The target was a YCII-related domain-containing protein.

Target sequence: MPLFVVTCTDNEGTVEKRLATRPKHVERLQKLDDEGKLIVAGAMPKEFGNPQAGFYGSTIIVDFESREALDAWLQEEPFLIEGIYAHIDVKPFNKAFPKE

Starting nanobody, numbered sequentially along the chain: EVQLVESGGGLVQAGGSLRLFCAASGFTVSTNFIAWLRQAPGKRREWVALISPKGTLSYADSVKDRFTISRDNAKNTVSLQMNSLKPEDTAIYFCARLSIGKPPLWGQGTQVTVSS

Backbone model:
Amino acid sequence: MPLFVVTCTDNEGTVEKRLATRPKHVERLQKLDDEGKLIVAGAMPKEFGNPQAGFYGSTIIVDFESREALDAWLQEEPFLIEGIYAHIDVKPFNKAFPKE
Amino acid sequence: EVQLVESGGGLVQAGGSLRLFCAASGFTVSTNFIAWLRQAPGKRREWVALISPKGTLSYADSVKDRFTISRDNAKNTVSLQMNSLKPEDTAIYFCARLSIGKPPLWGQGTQVTVSS
Repeated sequence: MPLFVVTCTDNEGTVEKRLATRPKHVERLQKLDDEGKLIVAGAMPKEFGNPQAGFYGSTIIVDFESREALDAWLQEEPFLIEGIYAHIDVKPFNKAFPKE
Repeated sequence: EVQLVESGGGLVQAGGSLRLFCAASGFTVSTNFIAWLRQAPGKRREWVALISPKGTLSYADSVKDRFTISRDNAKNTVSLQMNSLKPEDTAIYFCARLSIGKPPLWGQGTQVTVSS
């Protein structure tokens, strides 16, 4: 099962735009989750419980058939298109835990 | 050699206009995310505008309706039309190629100064 870890870094000053764009971002993640392809996805907040303090970015661990398919999916990412993400890092991932 | 070179910066009075150009060599702008960012004195670099490979345009709220990003595939350039300029638009403007899984490629920057 080819998993990838995707680590995204937010641009400075984009918290309001991130919050406004979030419904479109979540819709894409929900589709992956419905297909059983999403291991975990989450924001990395600067402060728990306070979204207005901003975010370092996002981390997603996801099942895609290839790196090329994942890159194509990432090119459509609303957070990238709207300038929220400054950088997206992608690495292959071997899931050791939890076992199952 | 892969490179981005900005041009078109200068001094302009408030309310005026400037057009910046970003020329790419060693790669094709039409298949990449190209962004404009700016850095005012004493501030962190901030995002201004972006054009996606599919041609989707996006802008920071502070420049929306005043700035227009566009792409000329034949000349392999991206431009930023800046209208209704304000003193707070004073900054060094950079273009960048954003890549998935690779560090961004930056140009050297071009100075824009808006006087009152």

All structures and binding outcomes described here were computational predictions rather than experimental observations.

## Candidate 1

The binder received p.Phe33Tyr, p.Tyr59Ile and p.Ile100Arg. Phe33 in CDR1 had packed against target Gln75, Leu80 and Ile81, and the backbone of Tyr59 in CDR2 had hydrogen-bonded to target Lys17. Ile100 in CDR3 had lain against target Leu74, Gln75, Leu80 and Ile88.

This candidate was predicted to bind far less avidly than its parent sequence, the starting nanobody, and could not be placed reliably. A charge among those greasy side chains was a plausible cause, though untested alone.

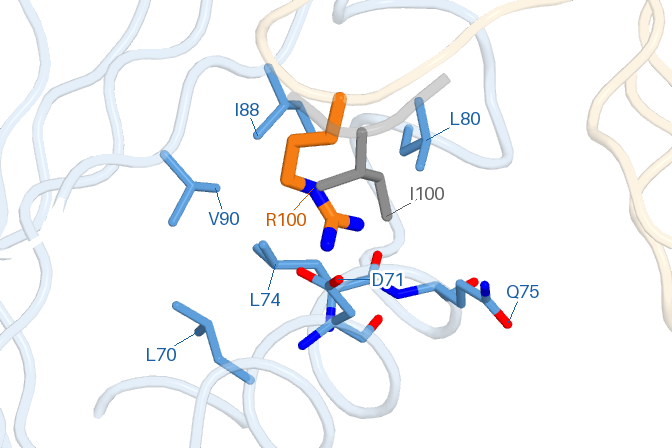
The p.Ile100Arg change is overlaid on the parent's pose near target Leu74, Leu80 and Ile88, with the old side chain gray, the new orange and target residues blue. Only one of the repeated predictions is pictured each time, with dashes for its possible hydrogen bonds; some don't hold up in repeat predictions, and the text doesn't count them.

## Candidate 2

Here p.Ile100Arg came with p.Leu50Phe and p.Gly101Ala. Leu50 in CDR2 had touched target Ile81, while Gly101 had shared a backbone hydrogen bond with target Ile88.

The modelled hold loosened drastically, leaving no trustworthy arrangement. Arginine was again suspect, but alanine might also have hindered the backbone pairing.

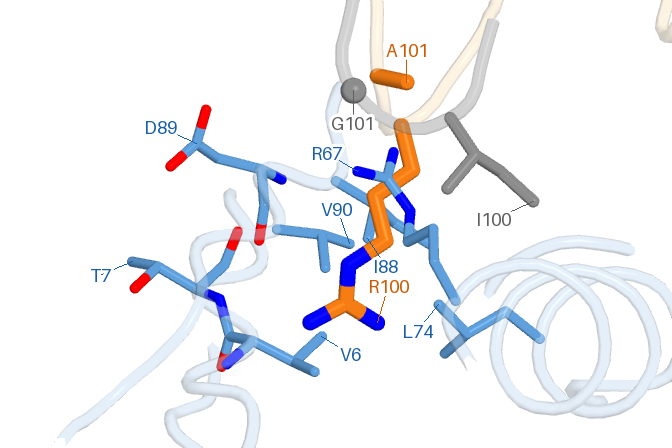
The p.Ile100Arg and p.Gly101Ala changes are overlaid on the parent's pose near target Leu74, Ile88 and Val90.

## Candidate 3

The single change p.Leu98Ile replaced a CDR3 residue that had only grazed target Ala86.

The target was predicted to find this a tighter partner, and it became the parent sequence. Ile98 brushed target Leu80, Tyr85 and Ala86. Contacts so light explained little, although the earlier branching of isoleucine may have steadied the loop.

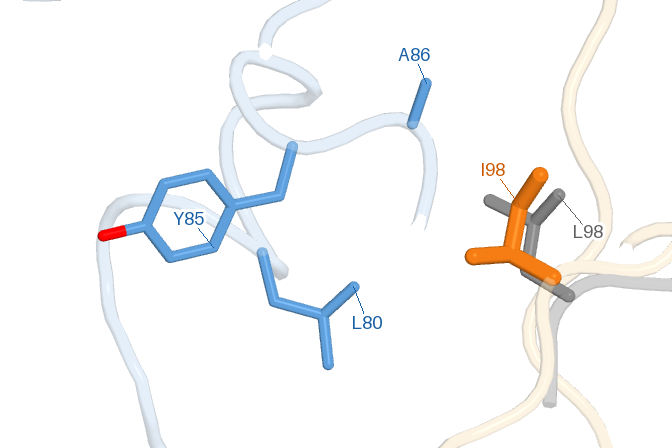
The p.Leu98Ile change is shown with target Leu80, Tyr85 and Ala86.

## Candidate 4

With p.Phe33Ile, the binder gave up the ring that had rested on target Gln75, Leu80 and Ile81.

The change was computed to be unfavorable for binding. Ile33 reached only Leu80, and binder Ile100 lost its own contact with that residue. In this background, the smaller side chain apparently left the helical patch poorly covered.

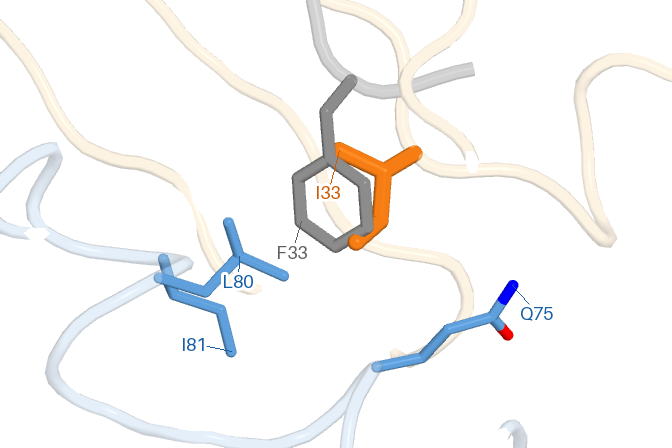
The p.Phe33Ile change is shown with target Gln75, Leu80 and Ile81.

## Candidate 5

In CDR3, p.Pro104His replaced a proline that had packed against target His87.

The binder was expected to bind much less avidly than the parent sequence. His104 hydrogen-bonded to the backbone of target Ala86, but framework Trp47 lost contact with target Lys17. In this setting, the new bond may not have repaid the lost packing and rigidity.

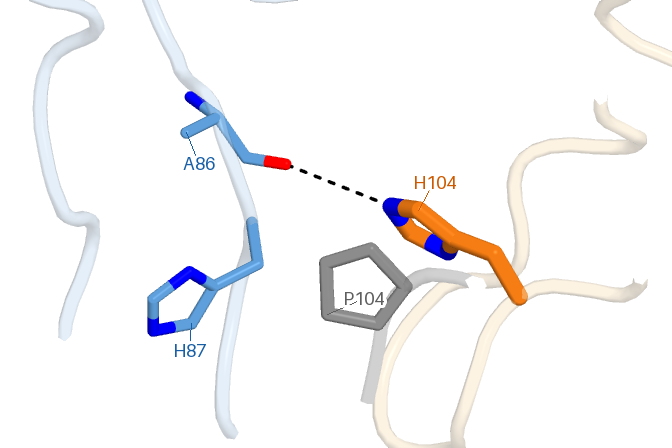
The p.Pro104His change is shown with target Ala86 and His87.

## Candidate 6

This candidate combined p.Ser58Val, p.Ile100Phe and p.Pro104Ala. Ser58 in CDR2 had hydrogen-bonded to the backbone of target Ile81 and touched Glu82. Ile100 had sat between the target's helical patch and strand, and Pro104 against target His87.

The predicted grip slackened greatly, and the placement was uncertain. Valine lacked serine's hydroxyl and phenylalanine may have been too bulky, but their effects could not be separated.

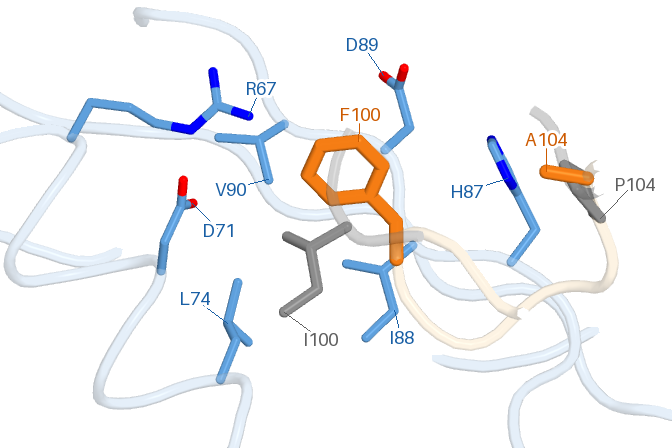
The p.Ile100Phe and p.Pro104Ala changes are overlaid on the parent's pose near target Leu74, His87 and Ile88.

## Candidate 7

The p.Pro53Ile change altered a CDR2 residue with no lasting target contact.

The result was a looser predicted partner. Ile53 packed against target Gln75, but framework Arg44 came close to target Lys46. Repulsion between those positive charges may have outweighed the added packing.

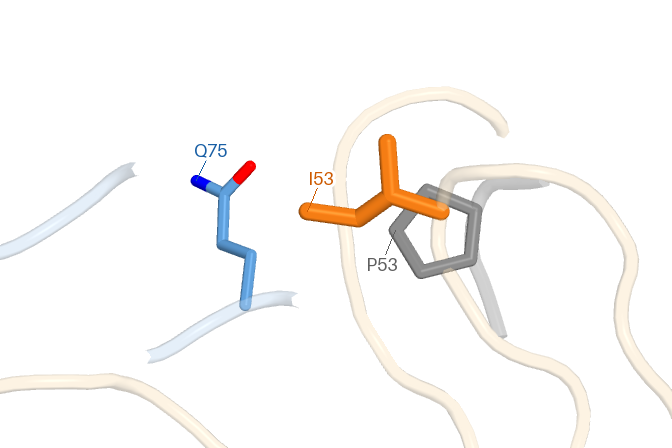
The p.Pro53Ile change is shown with target Gln75.

## Candidate 8

The changes were p.Lys54Glu, p.Ser99Ala and p.Pro103Phe. Lys54 in CDR2 had formed a salt bridge with target Glu76, while Ser99 and Pro103 in CDR3 had skimmed target Ile88 and His87, respectively.

The set was computed to be strongly unfavorable, with no dependable binding geometry. Setting one glutamate opposite another probably contributed.

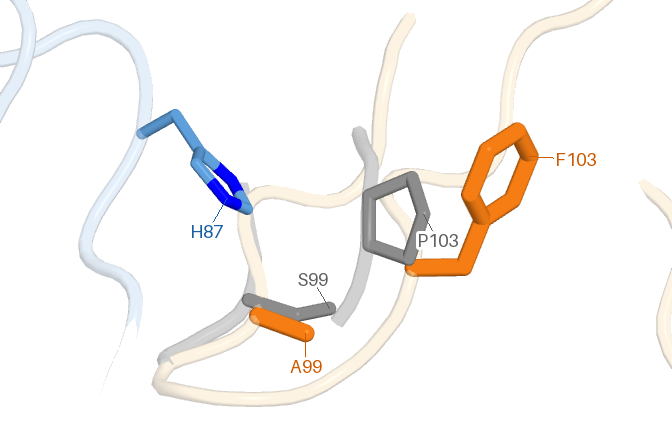
The p.Ser99Ala and p.Pro103Phe changes are shown with target His87.

## Candidate 9

Here p.Phe33Ile and p.Pro104His returned alongside p.Lys102Glu. Phe33 had covered target Gln75, Leu80 and Ile81. Both CDR3 residues had met target His87, Lys102 through a backbone hydrogen bond and Pro104 by packing.

This binder was predicted to bind more avidly and became the parent sequence. Ile33 touched target Gln75 and Leu80, His104 bonded to the backbone of target Ala86, and Glu102 made no persistent contact. Binder Ser52 gained a hydrogen bond to target Glu76, Lys54 traded its salt bridge for packing there, and Ser58 packed on target Ile81. Binder Trp47 left target Asn11 and Lys17. Two of these changes had hurt individually, so the gain seemed to depend on Glu102 or on the combination.

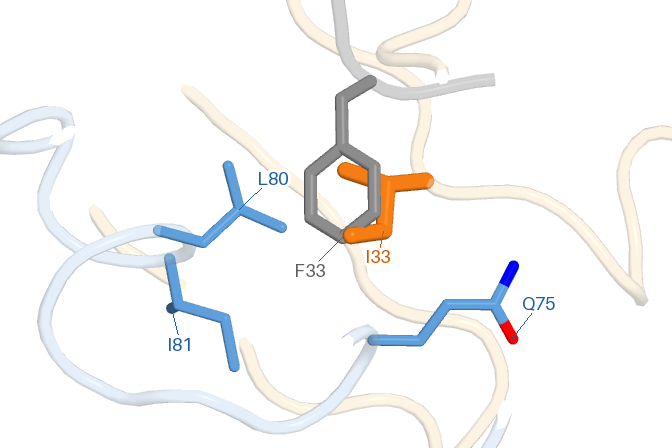
The p.Phe33Ile change is shown with target Gln75, Leu80 and Ile81.

## Candidate 10

The binder took p.Asn32Thr, p.Lys54His and p.Thr56Tyr. Asn32 in CDR1 had grazed target Gln75, while Lys54 and Thr56 in CDR2 had rested on target Glu76 and Ile81, respectively.

Its computed hold weakened sharply, and no convincing complex emerged. Losing the positive charge beside Glu76 was one possible reason.

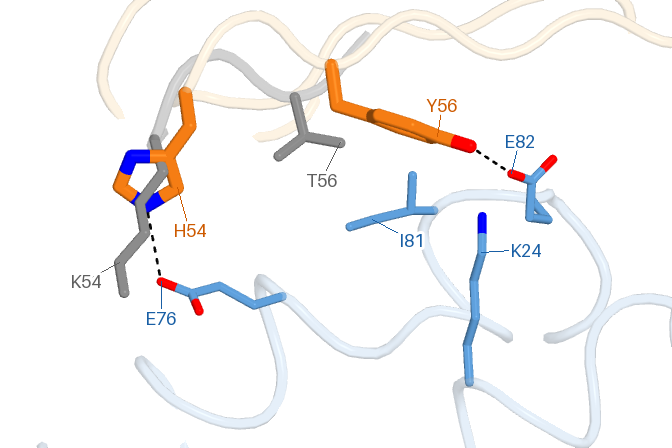
The p.Thr56Tyr and p.Lys54His changes are shown with target Glu76, Ile81 and Glu82.

## Candidate 11

The p.Ile100Val change trimmed one carbon from a residue that had packed against target Asp71, Leu74, Gln75, Leu80 and Ile88, its backbone bonding to Arg67.

The target was expected to find this a looser partner. Val100 retained only Leu74 and Ile88, and binder Ser52 lost its bond to target Glu76. Binder Lys54 and Tyr59 regained their links to target Glu76 and Lys17, but apparently could not compensate for an underfilled hydrophobic site.

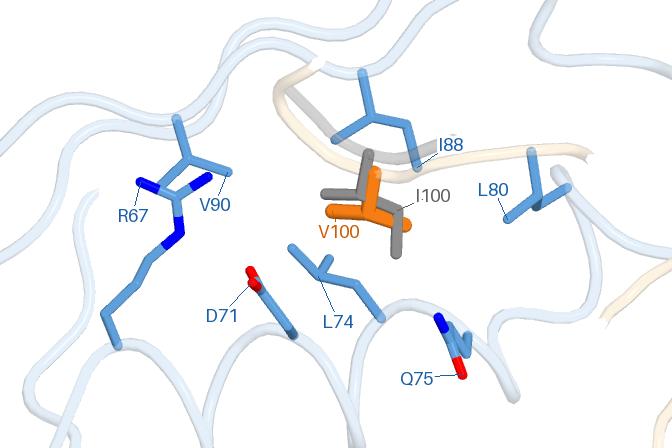
The p.Ile100Val change is shown with target Asp71, Leu74, Gln75, Leu80 and Ile88.

## Candidate 12

Two reversions, p.Ile33Phe and p.His104Pro, accompanied p.Pro53Ile. Ile33 had touched target Gln75 and Leu80, His104 had bonded to target Ala86, and Pro53 had skimmed target Gln75 and Glu76.

The combination was modelled as unfavorable. Phe33 and Pro104 recovered their original contacts, Ile53 met target Gln75, and the Lys54 salt bridge returned. However, binder Ser52, Ser58 and Ile98 lost contacts with target Glu76, Ile81 and Leu80, respectively. Glu102 was evidently not enough to secure the earlier gain here.

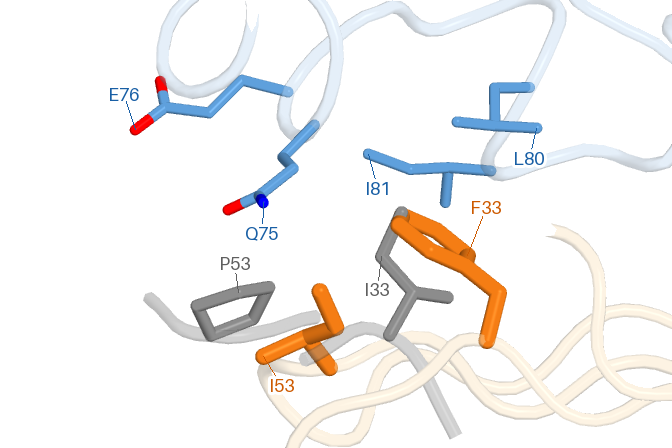
The p.Ile33Phe and p.Pro53Ile changes are shown with target Gln75, Glu76, Leu80 and Ile81.

## Candidate 13

This candidate carried p.Ile33Gln, p.Thr56Trp and p.Ile100Asp. Both isoleucines had touched target Gln75 and Leu80, and Thr56 had touched target Ile81.

It was predicted to bind far less avidly, with no credible placement. Aspartate in a mostly hydrophobic site near target Asp71 was the likeliest liability.

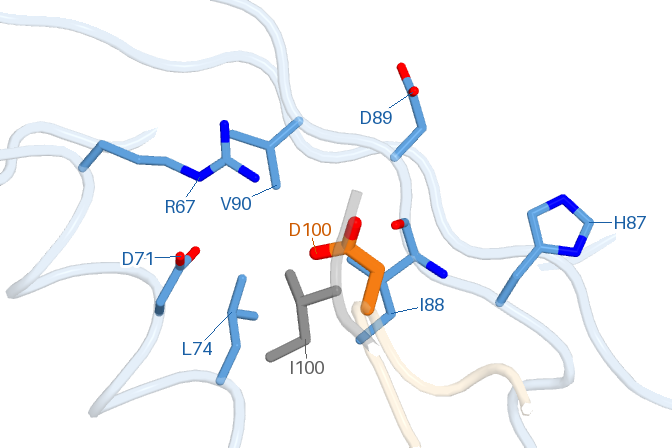
The p.Ile100Asp change is overlaid on the parent's pose near target Asp71, Leu74 and Ile88.

## Candidate 14

On its own, p.Ile33Phe restored the ring where isoleucine had met target Gln75 and Leu80.

The modelled hold loosened severely, and the binder's position became unreliable. Phenylalanine had been preferable in Candidate 4, so the best residue here seemed to depend on the accompanying CDR3 sequence.

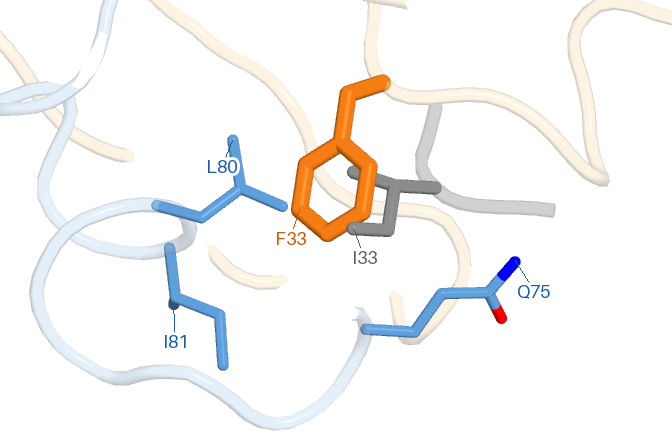
The p.Ile33Phe change is shown with target Gln75, Leu80 and Ile81.

## Candidate 15

Next, p.Asn32His and p.Ser58Leu joined p.Ile100Asp. Asn32 had brushed target Gln75, Ser58 had bonded to the backbone of target Ile81, and Ile100 had filled the site by target Leu74 and Ile88.

The prediction was a much looser partner with no well-defined orientation. Burying a charge and removing a bonding hydroxyl could each have contributed.

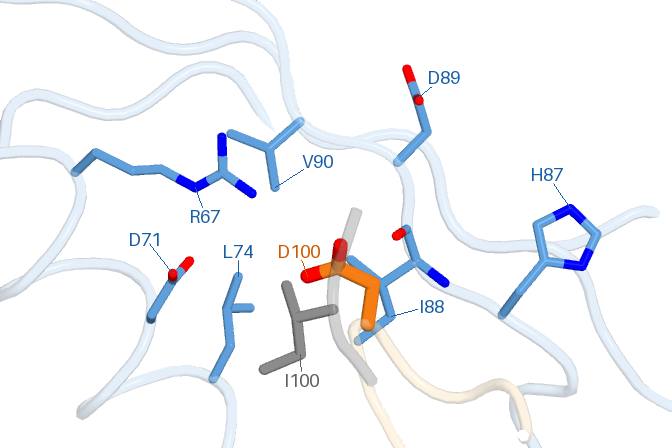
The p.Ile100Asp change is overlaid on the parent's pose near target Arg67, Asp71, Leu74 and Ile88.

## Candidate 16

With p.Pro53Met, a flexible side chain replaced the proline that had grazed target Gln75 and Glu76.

The change was computed to be roughly neutral and was not kept. Met53 packed on target Gln75, and binder Lys54 and Tyr59 regained their polar links. Binder Ile33, Ser52 and Thr56 lost contacts with target Leu80, Glu76 and Ile81, respectively, so gains and losses seemed to cancel.

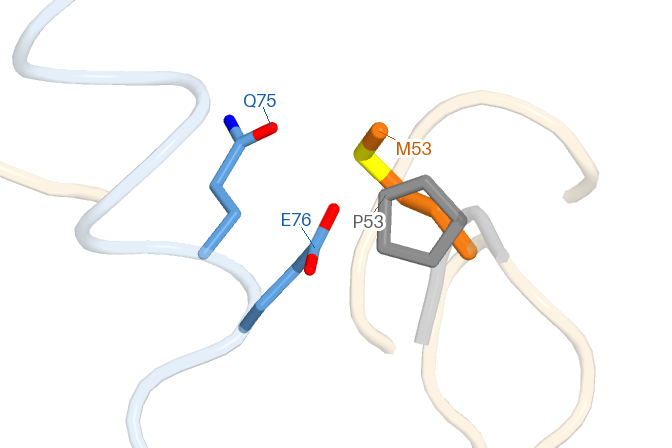
The p.Pro53Met change is shown with target Gln75 and Glu76.

## Candidate 17

The same proline, at the edge of target Gln75 and Glu76, underwent p.Pro53Ile.

This binder was expected to bind more avidly and became the parent sequence. Ile53 packed on target Gln75, binder Ser52 and Ser58 gained packing on target Ile81 and Glu82, and the Lys54 salt bridge re-formed. The Ile33 contact with target Leu80 and the Ser52 hydrogen bond were lost. Since this change had hurt in Candidate 7, its benefit probably depended on how the surrounding loops sat.

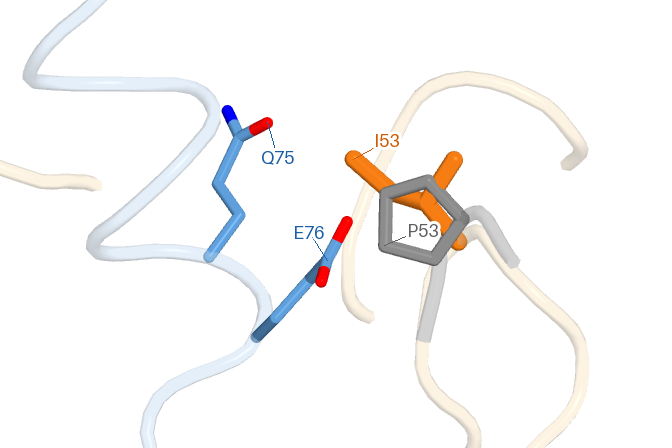
The p.Pro53Ile change is shown with target Gln75 and Glu76.

## Candidate 18

The changes p.Ile33Pro, p.Leu50Glu and p.Ile98Pro replaced residues that had packed against target Gln75, Ile81 and Leu80, respectively.

The predicted hold fell away steeply, leaving the complex unresolved. The prolines may have distorted the binder's backbone, and glutamate was a poor chemical match for Ile81.

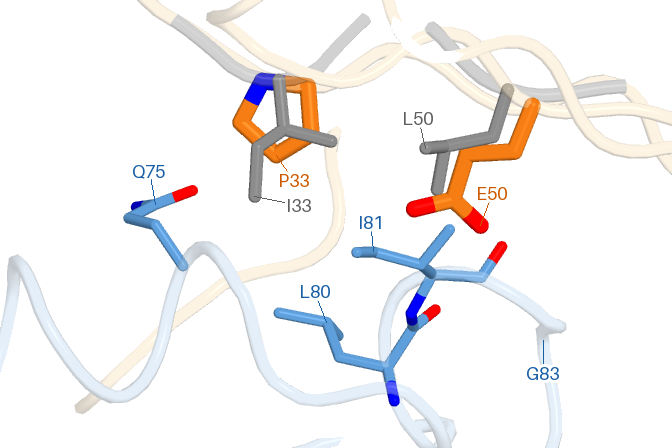
The p.Leu50Glu and p.Ile33Pro changes are shown with target Gln75, Leu80 and Ile81.

## Candidate 19

The binder received p.Ile33Asn, p.Lys54Arg and p.Thr56Tyr. Ile33 had packed on target Gln75, Lys54 had paired with target Glu76, and Thr56 had only skimmed target Ile81.

The target was predicted to find this a tighter partner, and all three changes were kept. Asn33 hydrogen-bonded to both the side chain and backbone of target Gln75, which also gained a bond from the backbone of binder Ile98. Arg54 preserved the salt bridge, while Tyr56 packed on target Ile81 and bonded to Glu82. Better polar pairing probably helped, though no change could be credited alone, and Tyr56 had also appeared in the much weaker Candidate 10.

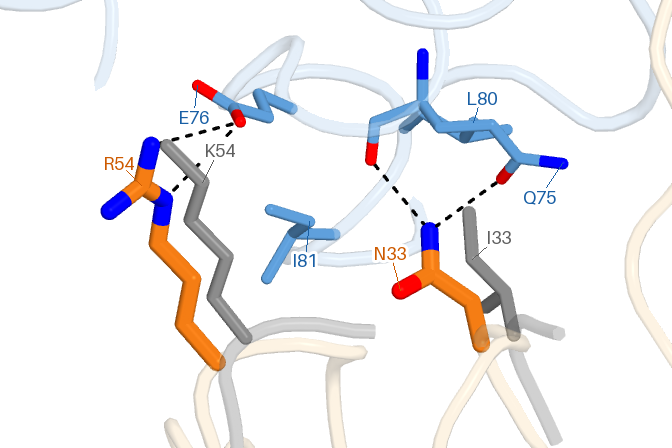
The p.Ile33Asn and p.Lys54Arg changes are shown with target Gln75, Glu76, Leu80 and Ile81.

## What the predictions favored

Candidate 19 was the best overall, with a confidently modelled interface and far stronger predicted binding than the start. It carried p.Phe33Asn, p.Pro53Ile, p.Lys54Arg, p.Thr56Tyr, p.Leu98Ile, p.Lys102Glu and p.Pro104His.

Final sequence: EVQLVESGGGLVQAGGSLRLFCAASGFTVSTNNIAWLRQAPGKRREWVALISIRGYLSYADSVKDRFTISRDNAKNTVSLQMNSLKPEDTAIYFCARISIGEPHLWGQGTQVTVSS

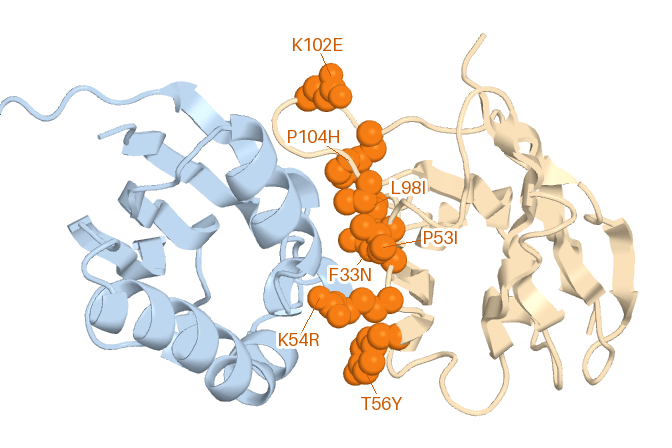
The final complex is shown with the target pale blue, the binder pale orange and side chains differing from the start as orange spheres.

The predictions favored isoleucine at binder position 100, against target Leu74 and Ile88, and at 98, against Leu80. Along the target's strand, binder Gly101 and His104 bonded to the backbones of Ile88 and Ala86. Target Ile81 was covered by binder Leu50, Ser52 and Tyr56, with the small Ser58 bonding to its backbone.

The polar residues around this core suited an amide at binder position 33 for target Gln75, a positive charge at 54 for Glu76, and a hydroxyl-bearing ring at 56 for Glu82. Framework Arg44 paired with target Glu12, and Trp47 packed on target Glu82 and Gly83.

The predictions argued against shortening Ile100 and, less conclusively because other changes came along, against charge or bulk there, losing the positive charge at 54, or removing the hydroxyl at 58. Preferences at binder positions 33, 53 and 104 shifted with the background, so those residues were best judged in combination.